# Changing a minibinder against an HTH luxR-type domain-containing protein

The target, an HTH luxR-type domain-containing protein: MSMLSYETDRRPQPDNPCLRSDEVHLLSLLATGLPVESVARRLHVCPRTVRRRYRGVCDKIGVSSVIEAVAWAARRRLI

The starting binder: ESEEFAEAFLRKALKIFGYFAEIVMETDNPELTKLFRKFNRYFVKSVRDGRIDESISKLFDELFKLIQKELGMPEEELLAKIAEKAQ

The predicted pose of the binder on its target:
């Protein structure tokens, strides 16, 4: 029985995910349905950076897709 | 109790929408982009309002057909992928 299941519990920190303003802005652009290349142009980054950033946002708030992250933010009126 | 059921239903719907979003986010097809942007506008509104806008199902049907065309995928194959994503 180990405690090992909860030893892999490098547990998530006590979680109050707060998005930075640039992360909220990213979600607002993605929420409009723009393709990644259009979002990248507006943010002056490459598309790979856009994908990395929204995946990071998804990981931070505990969802697995950009639409789930958009829903999460919309419920909270952040976008 | 019905709140948990609605939440589970929404979670499944979001998986399907996420799959569609991944396809559309990489497209250069302006017709598909235009429709997806319209769908997203109603989707965000529905989430903010806490209720499903009636337009969502009609727009989903339109999206399904355009995504089918974009992928060149038979209807039953796309339905199977959607079922897999919804788990």
């Amino acid at each position: 029985m180990s405690m090992l299941s909860y030893e892999t519990d490098r547990r998530p920190q006590p979680d109050n995910p707060c998005l930075r303003s640039d992360e909220v802005h990213l979600l607002s652009l993605l929420a409009t349905g723009l393709p990644v290349e259009s979002v990248a142009r507006r943010l002056h980054v490459c598309p790979r950076t856009v994908r990395r950033r929204y995946r990071g946002v998804c990981d931070k708030i505990g969802v697995s897709s950009v639409i789930e992250a958009v829903a999460w933010a919309a419920r909270r009126r952040l976008i | 109790e019905s709140e948990e059921f609605a939440e589970a239903f929404l979670r499944k719907a979001l998986k399907i929408f996420g799959y569609f979003a991944e396809i559309v986010m990489e497209t250069d097809n302006p017709e598909l982009t235009k429709l997806f942007r319209k769908f997203n506008r109603y989707f965000v509104k529905s989430v903010r309002d806490g209720r499903i806008d009636e337009s969502i199902s009609k727009l989903f049907d339109e999206l399904f057909k355009l995504i089918q065309k974009e992928l060149g995928m038979p209807e039953e194959e796309l339905l199977a992928k959607i079922a897999e994503k919804a788990q």

Every structure here is modeled, and every verdict on binding is a prediction drawn from those models, not a measurement.

## Mutant 1

L14E, A21G and E22D in the binder's first helix: keep or toss? Keep; predicted binding improves.

L14 lay against the target's E68 and A71. Glutamate still touches E68, despite their shared charge, and adds a salt bridge to the target's R75, a plausible but unisolated source of the gain. G21 only grazes the target's I67, where alanine packed, and D22 brushes S65 and V66, where E22 had no lasting contact. Elsewhere, the binder's R11 settles against R75, and its F36 takes up packing on I67 as F17 lets go. This mutant becomes the reference, the design to beat.

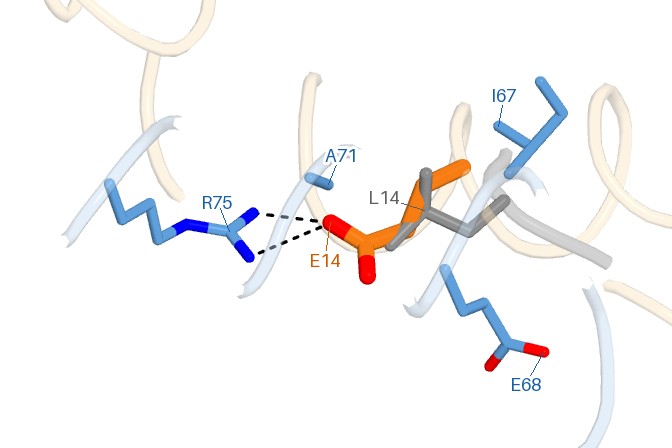
L14E, with the old side chain gray, the new one orange, and the target's I67, E68, A71 and R75 blue. The close-ups each come from a single predicted structure, whose polar contacts are dashed; the description keeps to bonds found in a majority of the models.

## Mutant 2

Is the mutant with F36V and V47Y, both in the second helix, a weaker or stronger partner? Much weaker, the model suggests.

In the reference, F36 covers the target's G33 and I67, while V47 nestles against A71, A74 and R75. The mutant cannot be placed reliably, so its contacts are unknown. Valine may fall short of the ring's reach, or tyrosine may crowd the alanines.

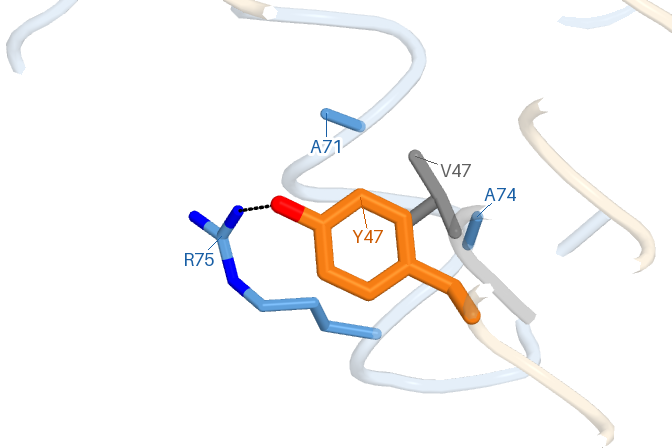
V47Y beside the target's A71, A74 and R75.

## Mutant 3

What should we expect of affinity with R11L, E14Q and F43L? A large predicted decrease.

The binder's R11 and E14 both met the target's R75, and F43 lay on I67 and A71. Glutamine cannot form a salt bridge, and leucine offers less surface than phenylalanine. Either could matter, but no dependable complex emerges to tell us.

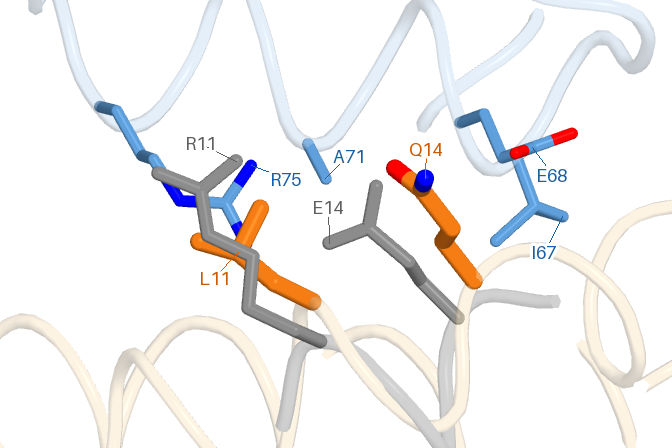
E14Q and R11L laid onto the reference's pose, near the target's I67, E68, A71 and R75.

## Mutant 4

Do R11E and F17Y make this a weaker binder? Yes, far weaker in the prediction.

We might expect glutamate to suit the target's R75 better than R11 did, and F17 only skimmed the target's I67. Yet the model finds no convincing fit, and the old contacts do not explain why.

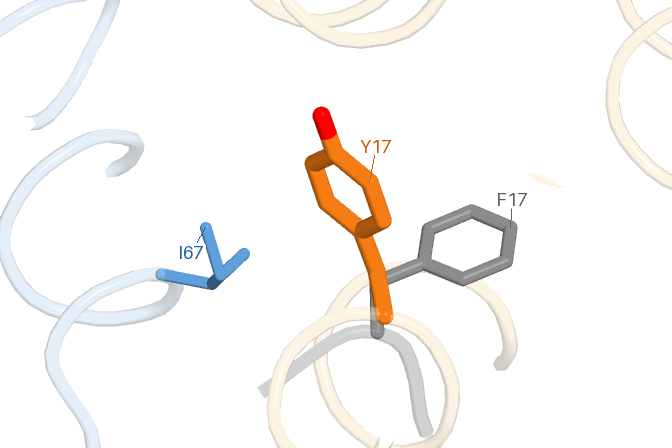
F17Y near the target's I67.

## Mutant 5

Do E7H and E14D weaken or strengthen the grip? They are predicted to weaken it sharply.

Both binder glutamates formed salt bridges with the target's R75. Histidine gives up the negative charge, while aspartate keeps it on a shorter arm. Reach may matter as well as charge, though the mutant's placement is too uncertain to check.

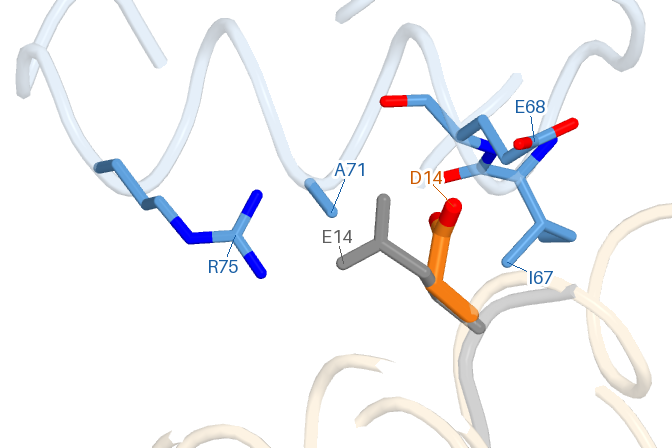
E14D laid onto the reference's pose, with the target's I67, E68, A71 and R75.

## Mutant 6

Should we keep D22E, V24A and F36G, or toss them? Toss; modeled binding worsens.

The binder's residue 22 trades a faint touch on the target's S65 and V66 for one on S64, and A24 loses valine's slight contact with P35. G36 abandons G33 and I67 altogether. That lost packing is the likeliest cost, and glycine also tends to loosen a helix.

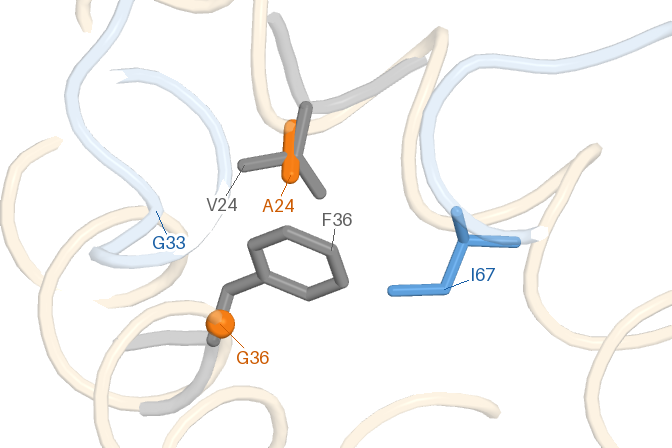
F36G and V24A, with the target's G33 and I67.

## Mutant 7

Would M25Y, E26M and V47Y give a weaker or stronger partner? A far weaker one, by the computation.

The binder's M25 packed against the target's V36, Y54 and V66, with a main-chain hydrogen bond to V36, and E26 paired with R51. A rigid ring may not fit where flexible methionine did, and M26 has no charge to offer. V47Y again adds bulk by the target's A71 and A74. No trustworthy arrangement results.

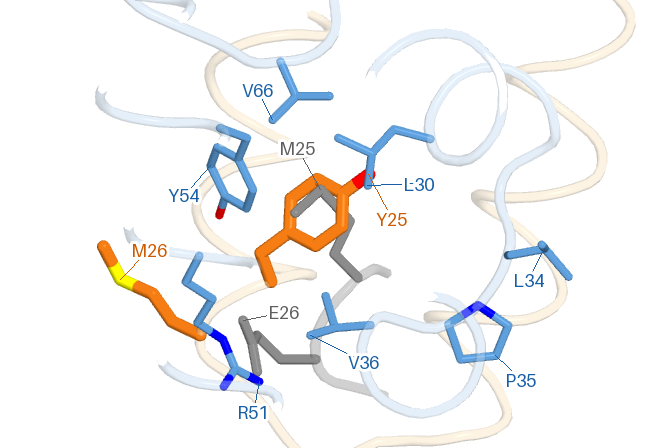
M25Y and E26M among the target's V36, R51, Y54 and V66.

## Mutant 8

Which way does affinity move with E7I, R11L and E26K? Steeply down, the model predicts.

The binder's E7 and R11 met the target's R75, and E26 met R51. Both acids are now gone, and lysine would bring positive charge toward an arginine. That may be why the binder finds no settled position.

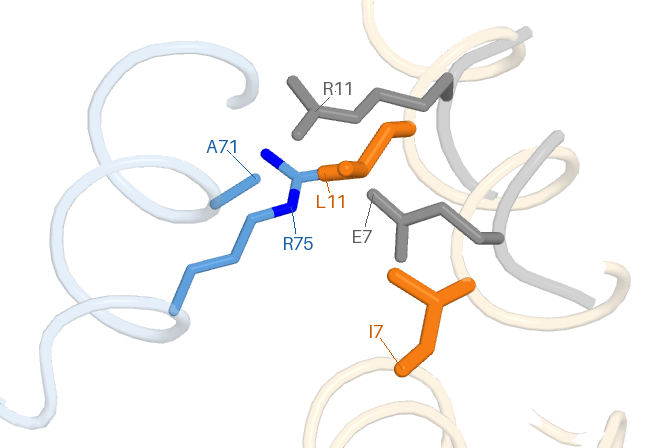
R11L and E7I laid onto the reference's pose, by the target's A71 and R75.

## Mutant 9

Might K15Y, R37I and R48E weaken the binder? Yes, its predicted binding is much weaker.

K15 formed a salt bridge with the target's E68, while R37 and R48 made hydrogen bonds involving the backbone at its T32 and R77, respectively. Isoleucine has no polar tip for such work. Glutamate at 48 would remove a like-charge pairing with R77, but even so no credible complex appears.

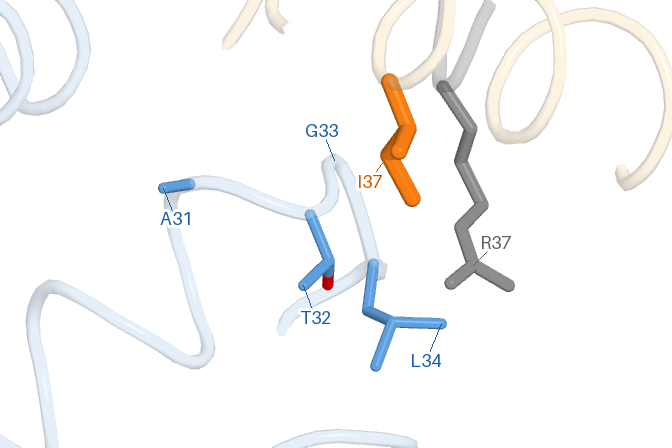
R37I laid onto the reference's pose, along the target's A31, T32, G33 and L34.

## Mutant 10

What do E14H, E26K and V47E do to the grip? They weaken it greatly in the model.

The binder gives up the acids that paired with the target's R75 and R51, and puts a charge where valine lay on A71 and A74. Any of these could hurt, and the docking is too doubtful to separate them.

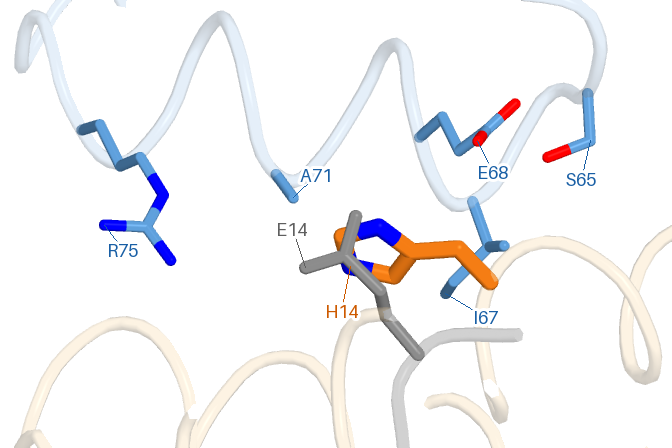
E14H near the target's I67, E68, A71 and R75.

## Mutant 11

K15M and R48N: worth keeping? No; computed binding falls a long way.

Methionine cannot replace K15's salt bridge to the target's E68, and asparagine may be too short to reach A74 and R77 as R48 did. The model cannot seat this mutant with any assurance.

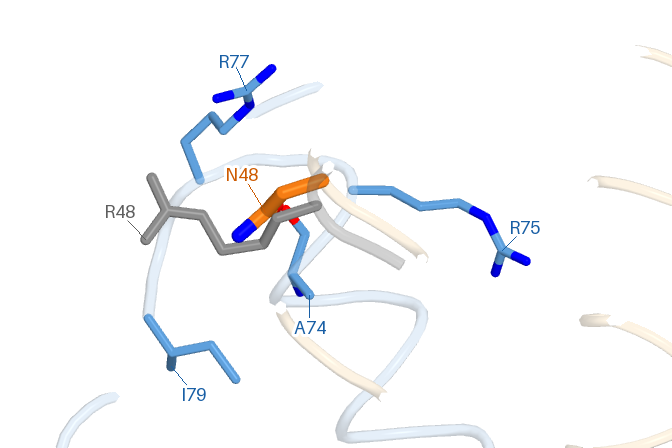
R48N by the target's A74, R75, R77 and I79.

## Mutant 12

Is the mutant with R11F, R37Y and V44A weaker or stronger? Far weaker, it appears from the prediction.

Rings replace the flexible binder arginines that lay along the target's R75 and its T32 to L34 stretch, and may follow those surfaces poorly. V44 only brushed the target's A31, V70 and A74. The new contacts cannot be read with confidence.

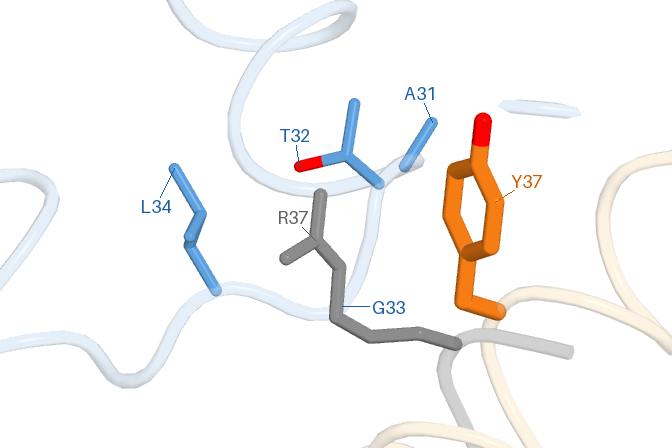
R37Y against the target's A31, T32, G33 and L34.

## Mutant 13

What is the expected effect of G18Y and V44M on affinity? A large decrease.

The binder's G18 grazed the target's S65 and I67, and V44 grazed A31, V70 and A74. Does a light touch mean spare room? Not necessarily: both replacements are larger, and crowding could explain why no clear binding mode is found.

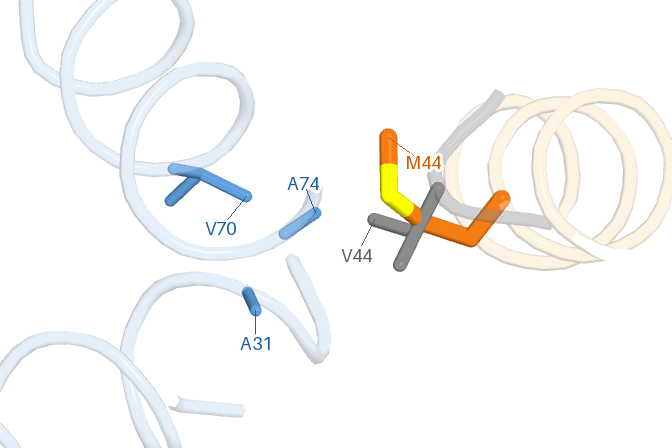
V44M laid onto the reference's pose, facing the target's A31, V70 and A74.

## Mutant 14

Is the binder any weaker with F17H and F36Y? Yes, predicted to be much weaker.

F17 skimmed the target's I67, while F36 packed on it and on G33. Both rings become more polar, which may suit this nonpolar patch less well. With no reliable model of the complex, we cannot blame either alone.

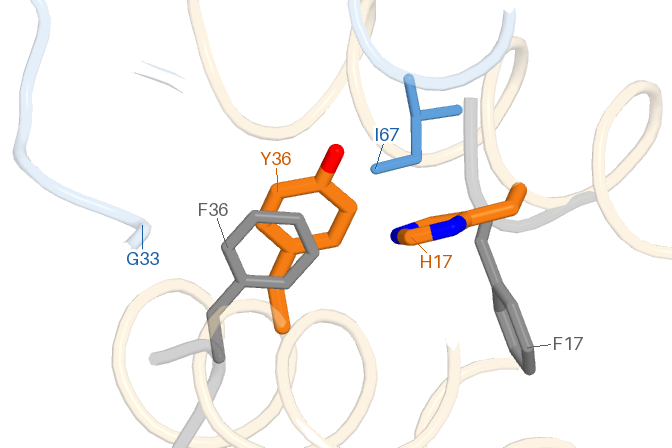
F36Y and F17H around the target's G33 and I67.

## Mutant 15

Do R37K, N40V and V44E tighten or loosen the hold? They loosen it severely, by prediction.

The binder's R37 and N40 hydrogen-bonded to the target's backbone at T32 and A31. Lysine keeps the charge but not arginine's broad bonding tip, valine's side chain cannot hydrogen-bond, and E44 would face nonpolar residues. The mutant's position remains unresolved.

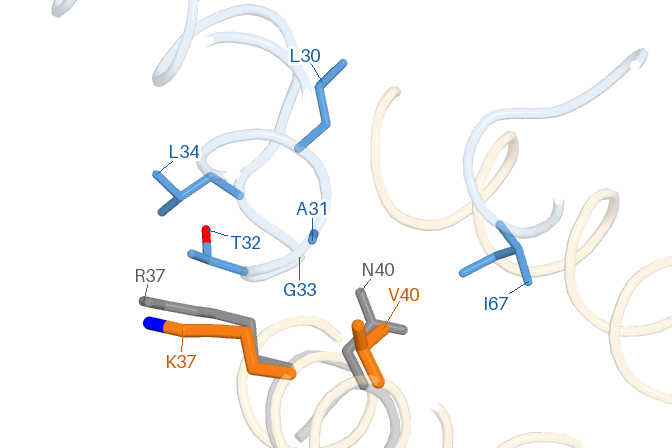
R37K and N40V near the target's A31, T32, G33 and L34.

## Mutant 16

Keep or toss E26Q and R37H? Toss; predicted binding is far worse.

Glutamine preserves the size of the binder's E26 but not its salt bridge to the target's R51. Histidine is shorter than R37 and may miss the backbone of the target's T32. No firm placement emerges, so staying polar seems insufficient for at least one of these positions.

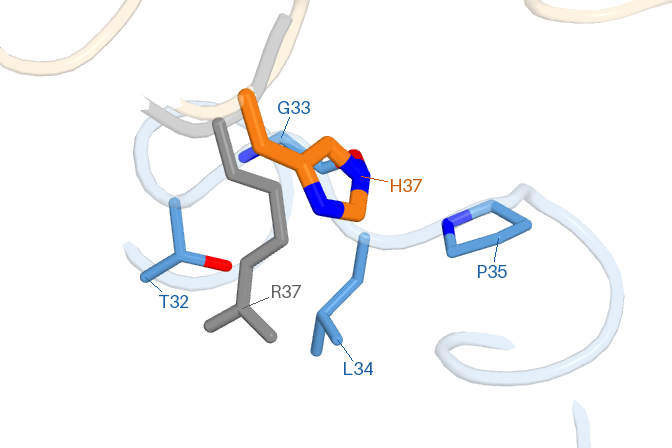
R37H beside the target's T32, G33, L34 and P35.

## Mutant 17

Do F9R and T33I make a weaker or stronger partner? Stronger, the model suggests.

Neither F9 nor R9 holds a lasting contact with the target. The binder's I33 rests on the target's P35 as threonine did, and its nonpolar side chain may suit the proline ring better. Meanwhile, the binder's E14 moves off the like-charged E68, and E7 loses its salt bridge to R75. Neither change is tested alone, but both carry forward in the new reference.

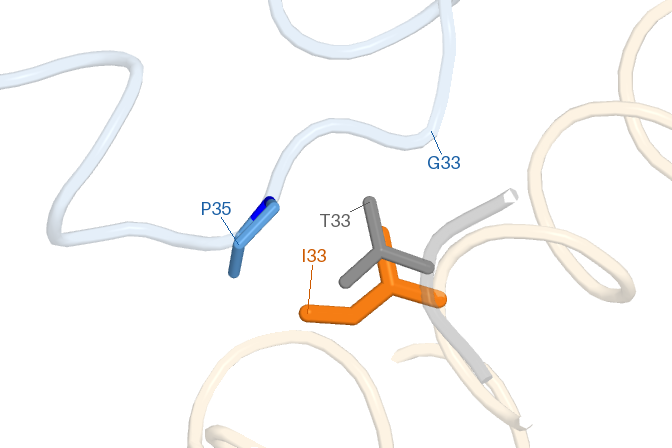
T33I with the target's G33 and P35.

## Mutant 18

How should affinity respond to R11Q, F36Y and S55E? With a predicted decrease.

Q11 only glances off the target's R75, where arginine packed. Y36 keeps its contacts with G33 and I67, so tyrosine can fit here, and position 55, in the third helix, stays clear of the target. The binder's E7 regains R75, but E14 again nears E68, and N40 swaps its hydrogen bond to A31 for simple packing. The lost bond and renewed repulsion may contribute. The reference stands.

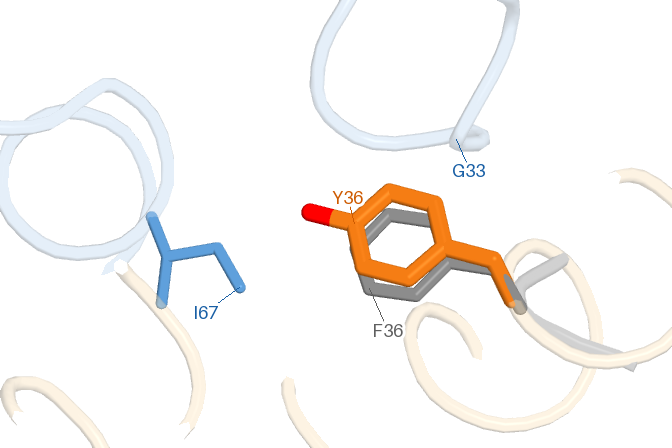
F36Y against the target's G33 and I67.

## What the target wants

The best design is mutant 17, which carries F9R, L14E, A21G, E22D and T33I. Its interface is modeled with confidence, and it is predicted to bind far better than the start.

Its sequence: ESEEFAEARLRKAEKIFGYFGDIVMETDNPELIKLFRKFNRYFVKSVRDGRIDESISKLFDELFKLIQKELGMPEEELLAKIAEKAQ

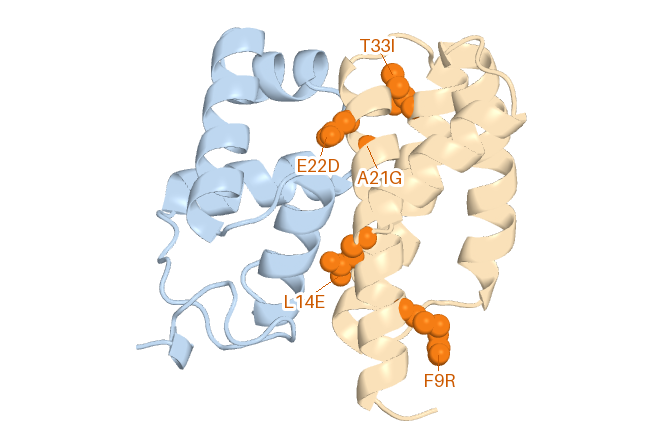
The final complex, with the target pale blue, the binder pale orange, and side chains that differ from the start as orange spheres.

Because every mutant combines changes, the lessons for single positions are inferences. The predictions favor nonpolar packing: the binder's M25 on the target's V36, Y54 and V66, I33 on P35, phenylalanines at 36 and 43 around I67, and a compact V47 against A71 and A74.

Around that packing, they favor glutamates at binder positions 14 and 26, paired with the target's R75 and R51. They also favor R37, N40 and R48, which hydrogen-bond to the target's backbone at T32, A31 and I79, and R11 lying along R75.

They argue against removing those acids, shrinking F36, or adding bulk at binder positions 18, 25, 44 and 47. They also caution against replacing the interface arginines merely because the target has arginines nearby, since every mutant that does so is predicted to bind worse.